Designing a minibinder for a BPL/LPL catalytic domain

An arginine stands just past the end of a β-strand in the target, a BPL/LPL catalytic domain-containing protein from Bdelloidea. The starting design, a 67-residue minibinder, pairs its third strand with that strand and lays its helix against a neighboring target helix.

Target sequence: MIFAQFCNLPSDGAIVVAREQSQGQGRGNNQWTSPLGCALFNIDFDIDLKSLLGQRLSLLQLLASVAVLQAIERTPEYKILNTQIKWPNDIFIGNDFTKLGGILATSSINGNCASISLGIGVNIFNSQPSICLNDVIDQHKSTSNLAHFTIEEFIGRTVSYFQKWVSQLSQSNISQATIAINNFYQFYESHWMHQNKEVFVDKWQEKVIIVGIDEYGFLKVRKLSDNKIVTLHTDAHSFDVRESIIREKAM

Starting binder: MRMTITIELKRALDEEPYGRLTLTVEDLPDTLDAKEEVMERAFRIAGRSDADVIVVNPKEEPDRRRR

Computed backbone of the complex, before any changes:
Amino acid sequence: MIFAQFCNLPSDGAIVVAREQSQGQGRGNNQWTSPLGCALFNIDFDIDLKSLLGQRLSLLQLLASVAVLQAIERTPEYKILNTQIKWPNDIFIGNDFTKLGGILATSSINGNCASISLGIGVNIFNSQPSICLNDVIDQHKSTSNLAHFTIEEFIGRTVSYFQKWVSQLSQSNISQATIAINNFYQFYESHWMHQNKEVFVDKWQEKVIIVGIDEYGFLKVRKLSDNKIVTLHTDAHSFDVRESIIREKAM
Amino acid sequence: MRMTITIELKRALDEEPYGRLTLTVEDLPDTLDAKEEVMERAFRIAGRSDADVIVVNPKEEPDRRRR
């Protein structure tokens, strides 16, 4: 009852897009620019803190990363692109650790409501020398019939998948919300780059095996020294892909 | 279902919009594919503008004219 009243998702979400303009001048305003060919946008929405998702706000960036992957994987044929998540929220593509984009969520809490601003940036057809989604699609033209993305299509698909996840995880039907969140955990771990990887934890000066995420999206690792499972928090740790090291973030 | 999209066209995030468009789709199938198409269309329409900032607000409602 009260839960449904505070969860006006997805109809209350605002999607804010900043666009690059040619050599125009602002009219006494701040100018907004983004690289040509990059989808750079925000989704602003509220979550009822009593909902399943509202109790696990740390999942928002992970949830958005799944929505991005779903937007790219139009059909099963798109799996050839090998789009992957770097925990918690970076989007990679291909086999050469090419970063395609990233996600940043911020929140403020007032009473039983969290106001979320979720920023997403993904390279679609950038003119710079970095690799983008459509470049990777072009690399597979001889063996597949994959179509390019427009920025508008990518944003529309991403927002639609994301809002569906939020709606399912925030619904008052707890049984259905529980089914949905378990499906989310499975999607996330089936598309991340870390399953069963051995990595070095700098703070502990020891190696661990990555075994999954917990219910809050924090990294679960098994220490090689004693086989104990320990969690690493998103806000306190970062993953260095090149060196396979987990480091504590500066305070 | 009914889906209403409000599009605000702005010169900066903290300014009032210089234009506003409303798209309403009646009798929309309640499927992800149908919603994706409506959202893509909204962004295509907004993209034809010269706005520096585009704000899109979707709202979904049950179809009130069906029993």

All structures and binding effects here are computed predictions, not laboratory measurements. Each round changes the best design so far, and residues belong to the binder unless marked as the target's.

1. Is D30N with N57Y tolerated without loss of predicted affinity, given that loop residue D30 has no lasting contact and strand residue N57 rests on target A14? Yes, and predicted affinity even improves, so both changes carry forward. Y57 stays on target A14, while P58 and E60 gain backbone hydrogen bonds to target D12. The ring may help seat the strand's end, though neither change is tested alone.

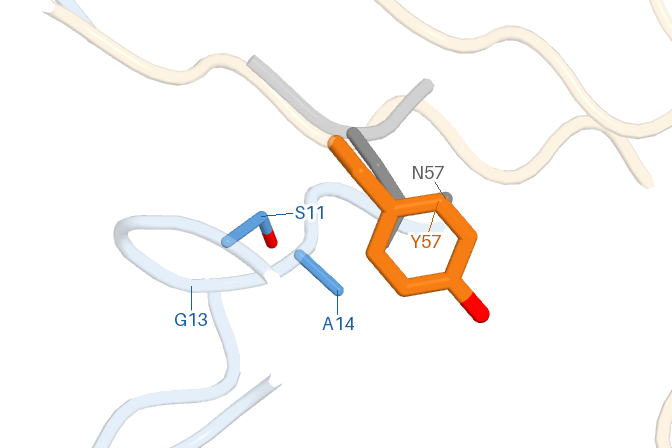
N57Y beside target S11, G13 and A14, with the old side chain gray, the new one orange and target residues blue. In every panel, a dashed line is a polar contact in that particular model; the text counts only contacts that most of the models share.

2. In the helix, L32 lies against target S160 and Y161, K35 grazes target S160, and E36 forms a salt bridge with target R157. Strand residue P58 contacts target D12 and I15. Would L32E, K35F, E36I and P58V make binding worse or better? Better, by prediction, and all four are kept. In a shifted pose, E32 pairs with target K164, F35 covers target S160 and Q163, and I36 meets target R74 and Y161; V58 makes only light contact. D33 and E40 gain salt bridges to target R74 and R157, respectively. Acids flanking a hydrophobic patch plausibly suit this basic surface.

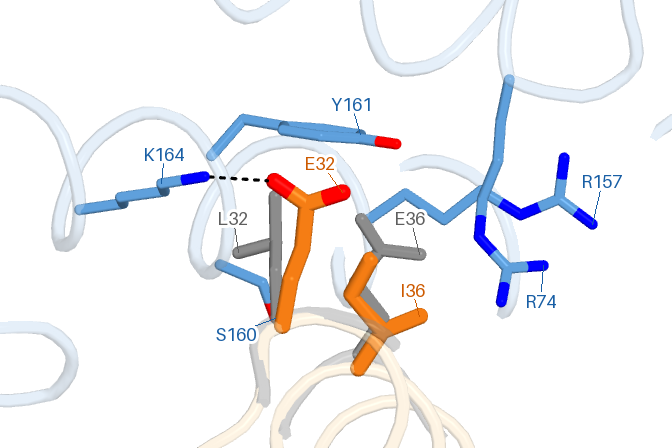
E36I and L32E among target R74, R157, S160, Y161 and K164.

3. Helix residue D33 pairs with target R74, and S49 has a backbone hydrogen bond to target R19. Would you expect D33Q and S49L to help engagement? No, they are predicted to hinder it. L49 keeps the backbone bond, but Q33 and I36 both lose target R74, so removing the charge is the likelier cause.

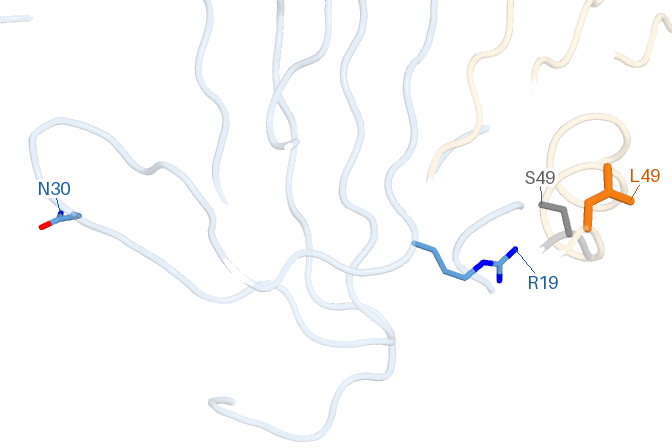
S49L near target R19 and N30.

4. Helix residue M39 lies over target G156, while strand residue V53 brushes target V16 and V17. Does a variant with M39Q and V53L retain, exceed or fall short of the binding of the best design so far? It is predicted to fall short. Q39 hydrogen-bonds to target Q163, and L53 remains in light contact. A polar bond may be poor compensation for methionine's nonpolar packing.

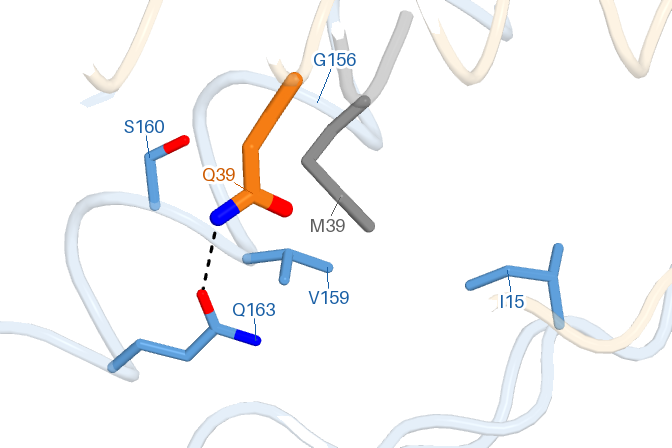
M39Q with target I15, G156, V159, S160 and Q163.

5. E32 pairs with target K164, F35 covers target S160 and Q163, Y57 rests on target A14, and loop residue E61 has no steady partner. Are E32D, F35E, Y57E and E61S tolerated? No, much predicted affinity is lost. The pose moves: D32 keeps the salt bridge, E35 only skims target S160, and E57 turns to target F3 and F6. Trading aromatic rings for acids probably costs useful packing.

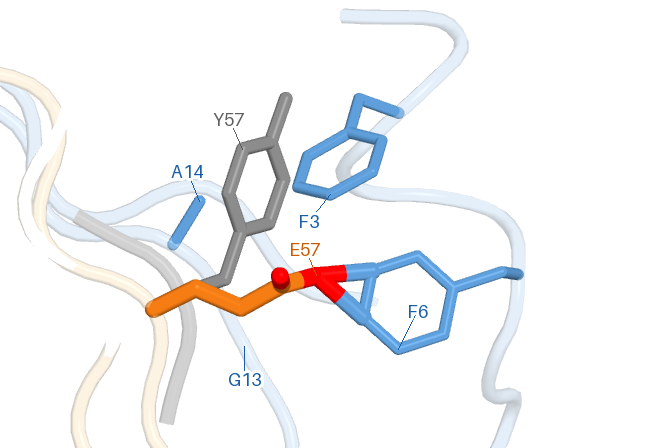
Y57E with target F3, F6, G13 and A14.

6. D33 pairs with target R74, V56 bonds to the backbone of target I15, E60 touches target F3 and C7, and loop residue P62 is free. Hypothetically, would D33E, V56I, E60F and P62G make binding worse or better? Far worse, in the model. I56 keeps its backbone bond and F60 grazes target D12, but the binder shifts and loses its salt bridges to target R74 and R157, which may explain the drop.

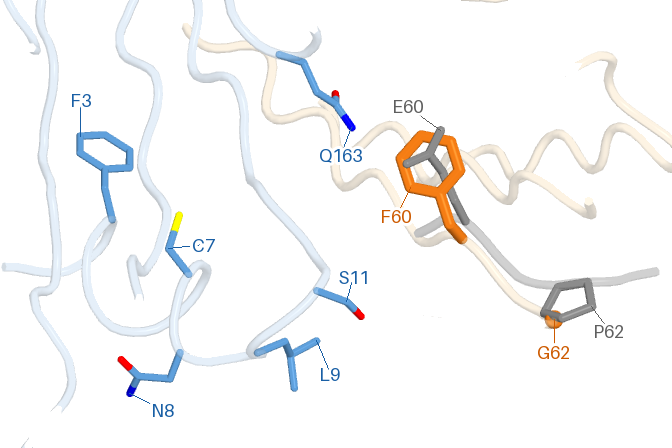
E60F and P62G near target F3, C7, N8, L9 and S11.

7. Along the strand, I54 bonds to the backbone of target V17, and Y57 sits on target A14. Should I54T and Y57S help engagement? No, they are expected to hinder it greatly. T54 keeps the bond, but S57 hardly reaches the target, and the shifted binder loses target R74 and the S49 bond to target R19. Small polar side chains may support the paired strand poorly.

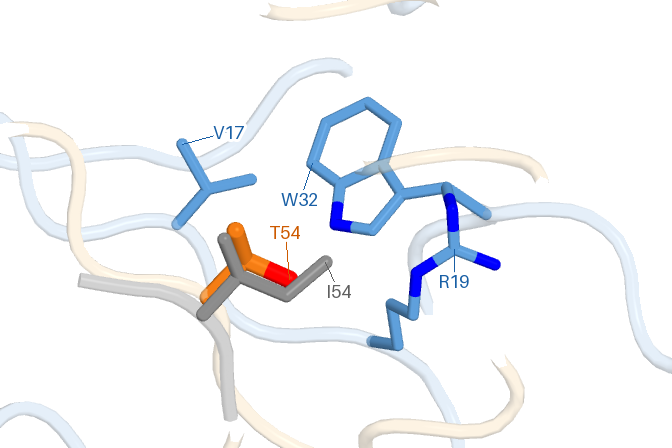
I54T beside target V17, R19 and W32.

8. Loop residues E61 and P62 have no stable target contact. With E61L and P62S, does predicted binding match, exceed or trail that of the best design so far? It trails. Neither new residue engages, yet the pose moves and D33 and I36 lose target R74. The local contacts do not explain why.

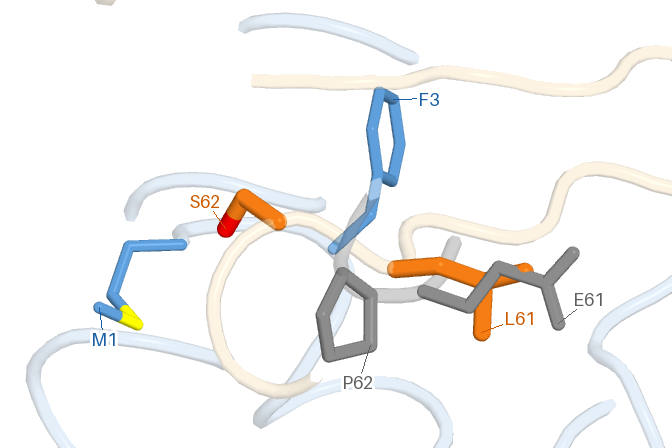
P62S and E61L near target M1 and F3.

9. E32 and F35 lie on the target helix, while D52 and I54 bond to the backbone of target R19 and V17, respectively. Are E32I, F35R, D52K and I54K tolerated? No, modelled affinity falls. I32 still packs but has no salt bridge, R35 scarcely touches, and K52 loses its backbone bond, though K54 keeps its own. Added positive charge probably sits badly on an already basic site.

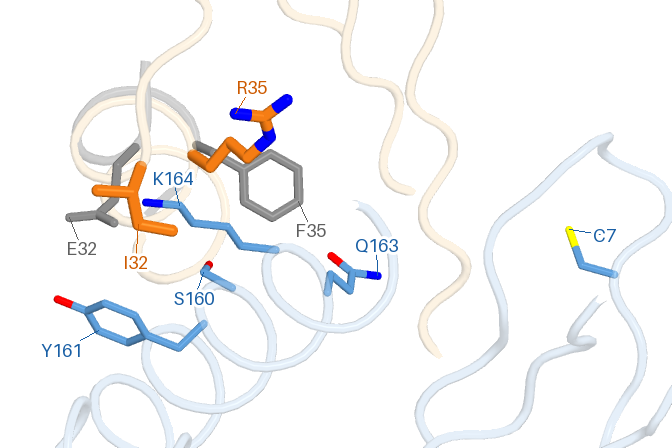
E32I and F35R with target S160, Y161, Q163 and K164.

10. E32 contacts target Y161 and K164, whereas N30, helix residue R48 and E61 lack steady partners. Would N30Y, E32Y, R48L and E61W weaken or strengthen binding? They weaken it sharply in the prediction. Y32 leans on target K164 without a salt bridge, L48 brushes target R19, and Y30 and W61 stay unengaged. Contact with target R74 also goes, so lost charge pairing is a plausible cause.

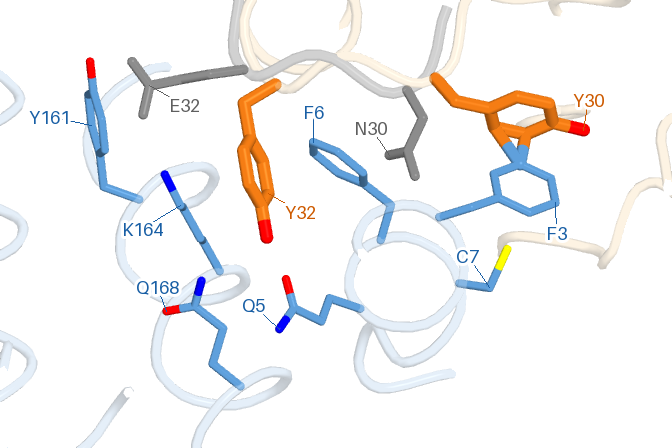
E32Y and N30Y near target F3, F6, Y161, K164 and Q168.

11. T24, in the second strand, has no lasting contact, and helix residue G47 makes a backbone hydrogen bond to target R19. Would you expect T24R and G47D to help engagement? Yes, the predicted gain is large, and both carry forward. D47 forms a salt bridge with target R19, while R24 stays unengaged. The binder resettles, giving up target R74 as E32 switches from target K164 to R157. The D47 charge pair is the likely driver, though it is not tested alone.

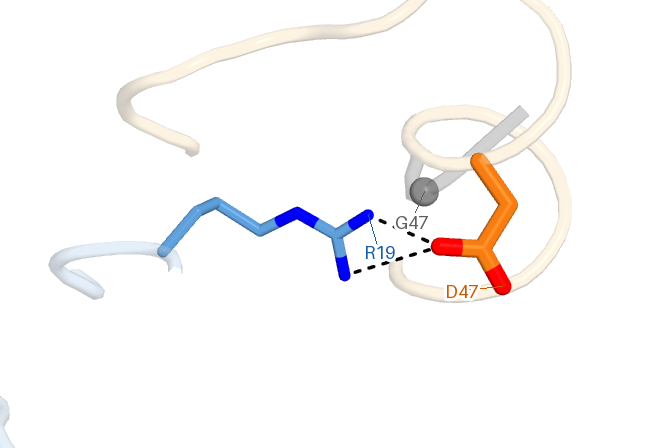
G47D beside target R19, with the earlier binder laid onto the variant's pose.

12. I36 now lies on target E153, G156 and R157, and M39 on target I15, E152 and I155. V58 bonds to the backbone of target D12 and G13, and loop residue A12 is free. Does a variant with A12I, I36F, M39L and V58I retain, exceed or fall short of the current predicted binding? It falls far short. The model cannot place the binder reliably, leaving no contacts to interpret. One guess is that F36 crowds the closely packed helices.

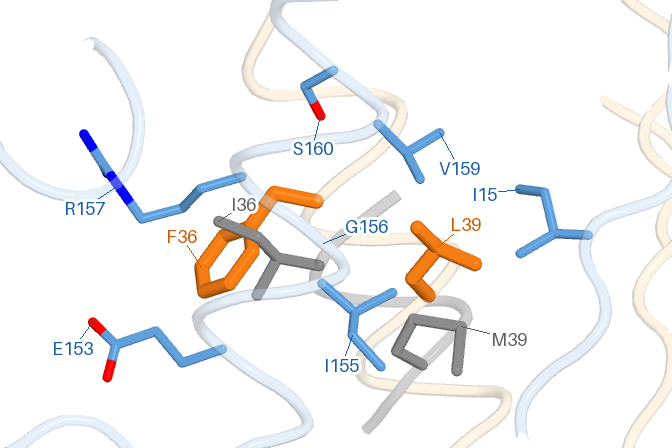
M39L and I36F with target I15, E153, I155, G156 and R157.

13. Helix residue F43 nestles among target V17, I151, E152 and I155. T31 skims the target helix, I36 presses on it, and V58 bonds to target D12 and G13. Are T31V, I36M, F43L and V58P tolerated? No, computed affinity drops steeply. V31 and M36 keep similar contacts, but L43 misses target I151 and I155, and P58 loses the backbone bonds. Leucine probably underfills the hydrophobic patch, and proline has no amide hydrogen to donate.

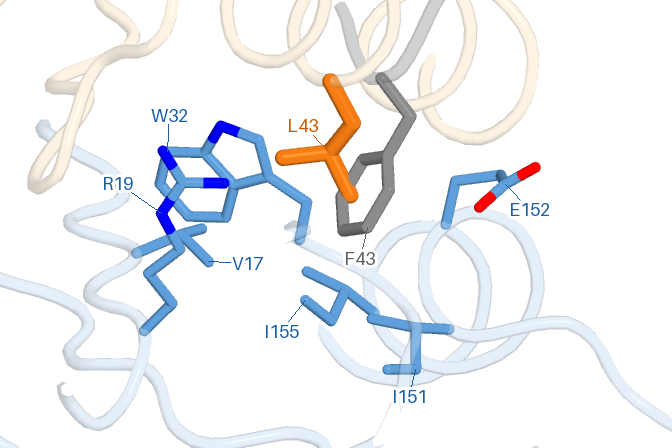
F43L among target V17, I151, E152 and I155.

14. E32 bonds with target R157, S160 and Y161, and F35 covers target I15, G156, V159 and S160. V56 pairs with target I15, and A12 is free. Would A12S, E32L, F35K and V56I make binding worse or better? Much worse, by prediction, and no dependable pose emerges. Losing both the acid and the ring plausibly loosens the helix's hold, but no contacts can confirm this.

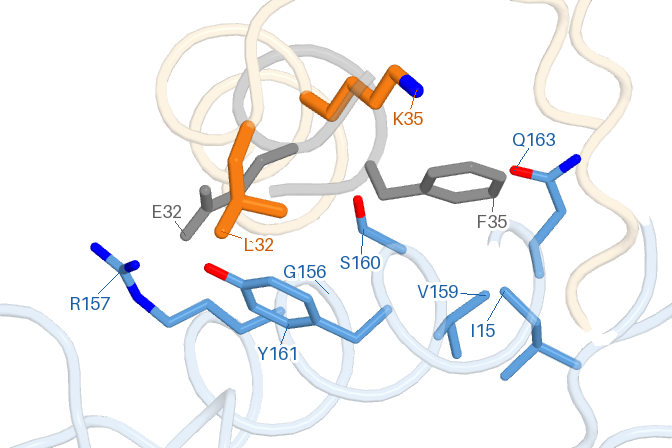
E32L and F35K near target I15, G156, R157, S160 and Y161, with the variant laid onto the earlier design's pose.

15. F35 spans the target's strand and helix, D47 pairs with target R19, Y57 touches target L9 and A14, and V58 bonds to target D12 and G13. Should F35K, D47A, Y57R and V58P help engagement? No, they are predicted to hinder it severely. In a shifted pose, K35 merely grazes target S160, A47 holds target R19 only by a backbone bond, R57 loses target L9, and P58 lacks the backbone bonds. Any of these losses could contribute.

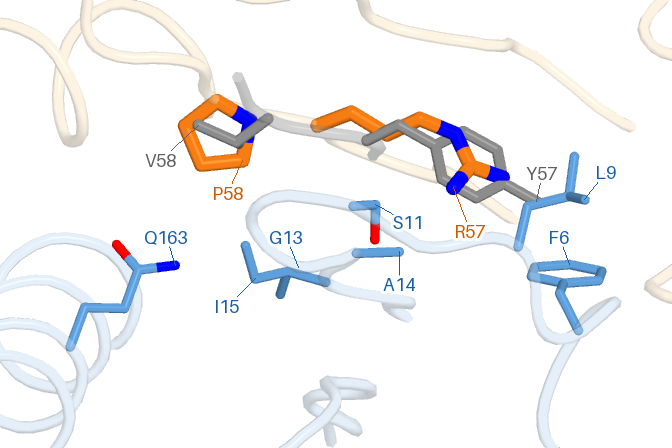
Y57R and V58P beside target L9, G13, A14 and I15.

16. M39 and F43 pack between the target's strand and helix, while D52 and I54 bond to the backbone of target R19 and V17. With M39V, F43K, D52Q and I54M, does predicted binding hold, rise or fall short? It falls far short. V39 loses target I15, K43 keeps only target E152, and Q52 and M54 lose their backbone bonds. The D47 salt bridge goes too. A charge in the hydrophobic center may unseat the adjoining strand.

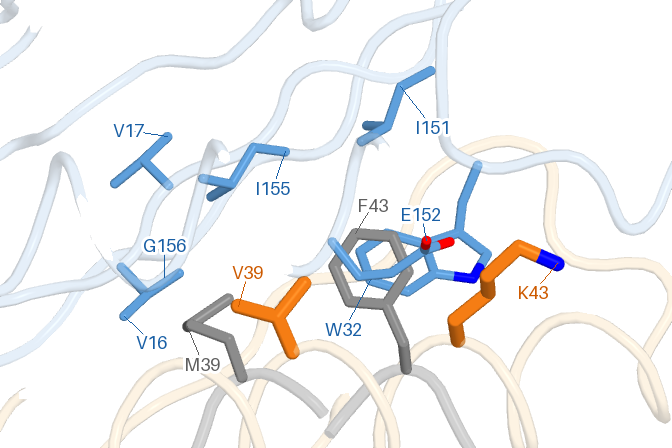
M39V and F43K among target V17, I151, E152, I155 and G156.

17. On the strand, V55 rests against target V16, and K59 brushes target P10, S11 and D12. Are V55F and K59N tolerated without loss of affinity? No, predicted affinity declines. F55 still meets target V16, while N59 contacts target S11 and hydrogen-bonds to the backbone of target D12. These contacts do not account for the decline.

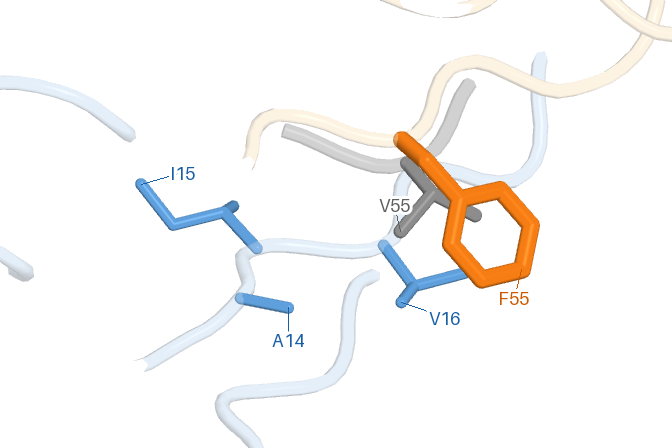
V55F beside target A14, I15 and V16.

The best design overall comes from round 11 and carries T24R, D30N, L32E, K35F, E36I, G47D, N57Y and P58V. Its interface is modelled with confidence, and it is predicted to bind far better than the starting design.

Final binder: MRMTITIELKRALDEEPYGRLTLRVEDLPNTEDAFIEVMERAFRIADRSDADVIVVYVKEEPDRRRR

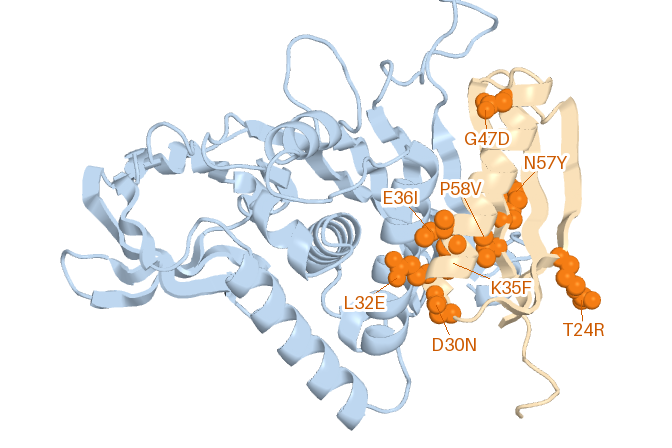
The final complex, with the target pale blue, the binder pale orange and side chains that differ from the start shown as orange spheres.

The predictions favor a binder strand whose backbone pairs at positions 52, 54, 56 and 58 with target R19, V17, I15 and D12/G13. Its preferred side chains are largely nonpolar, with valine at 58 and tyrosine at 57 over target L9 and A14. On the binder helix, they favor a hydrophobic face of F35, I36, M39 and F43, with an acid at each end: E32 for target R157 and D47 for target R19.

They disfavor charged or polar residues on that face, a smaller side chain at 43, loss of either acid, lysines at 52 and 54, and a return to proline at 58. Bulky additions to free loops bring no predicted benefit. Because the changes always come in groups, the overall pattern is better supported than any single substitution.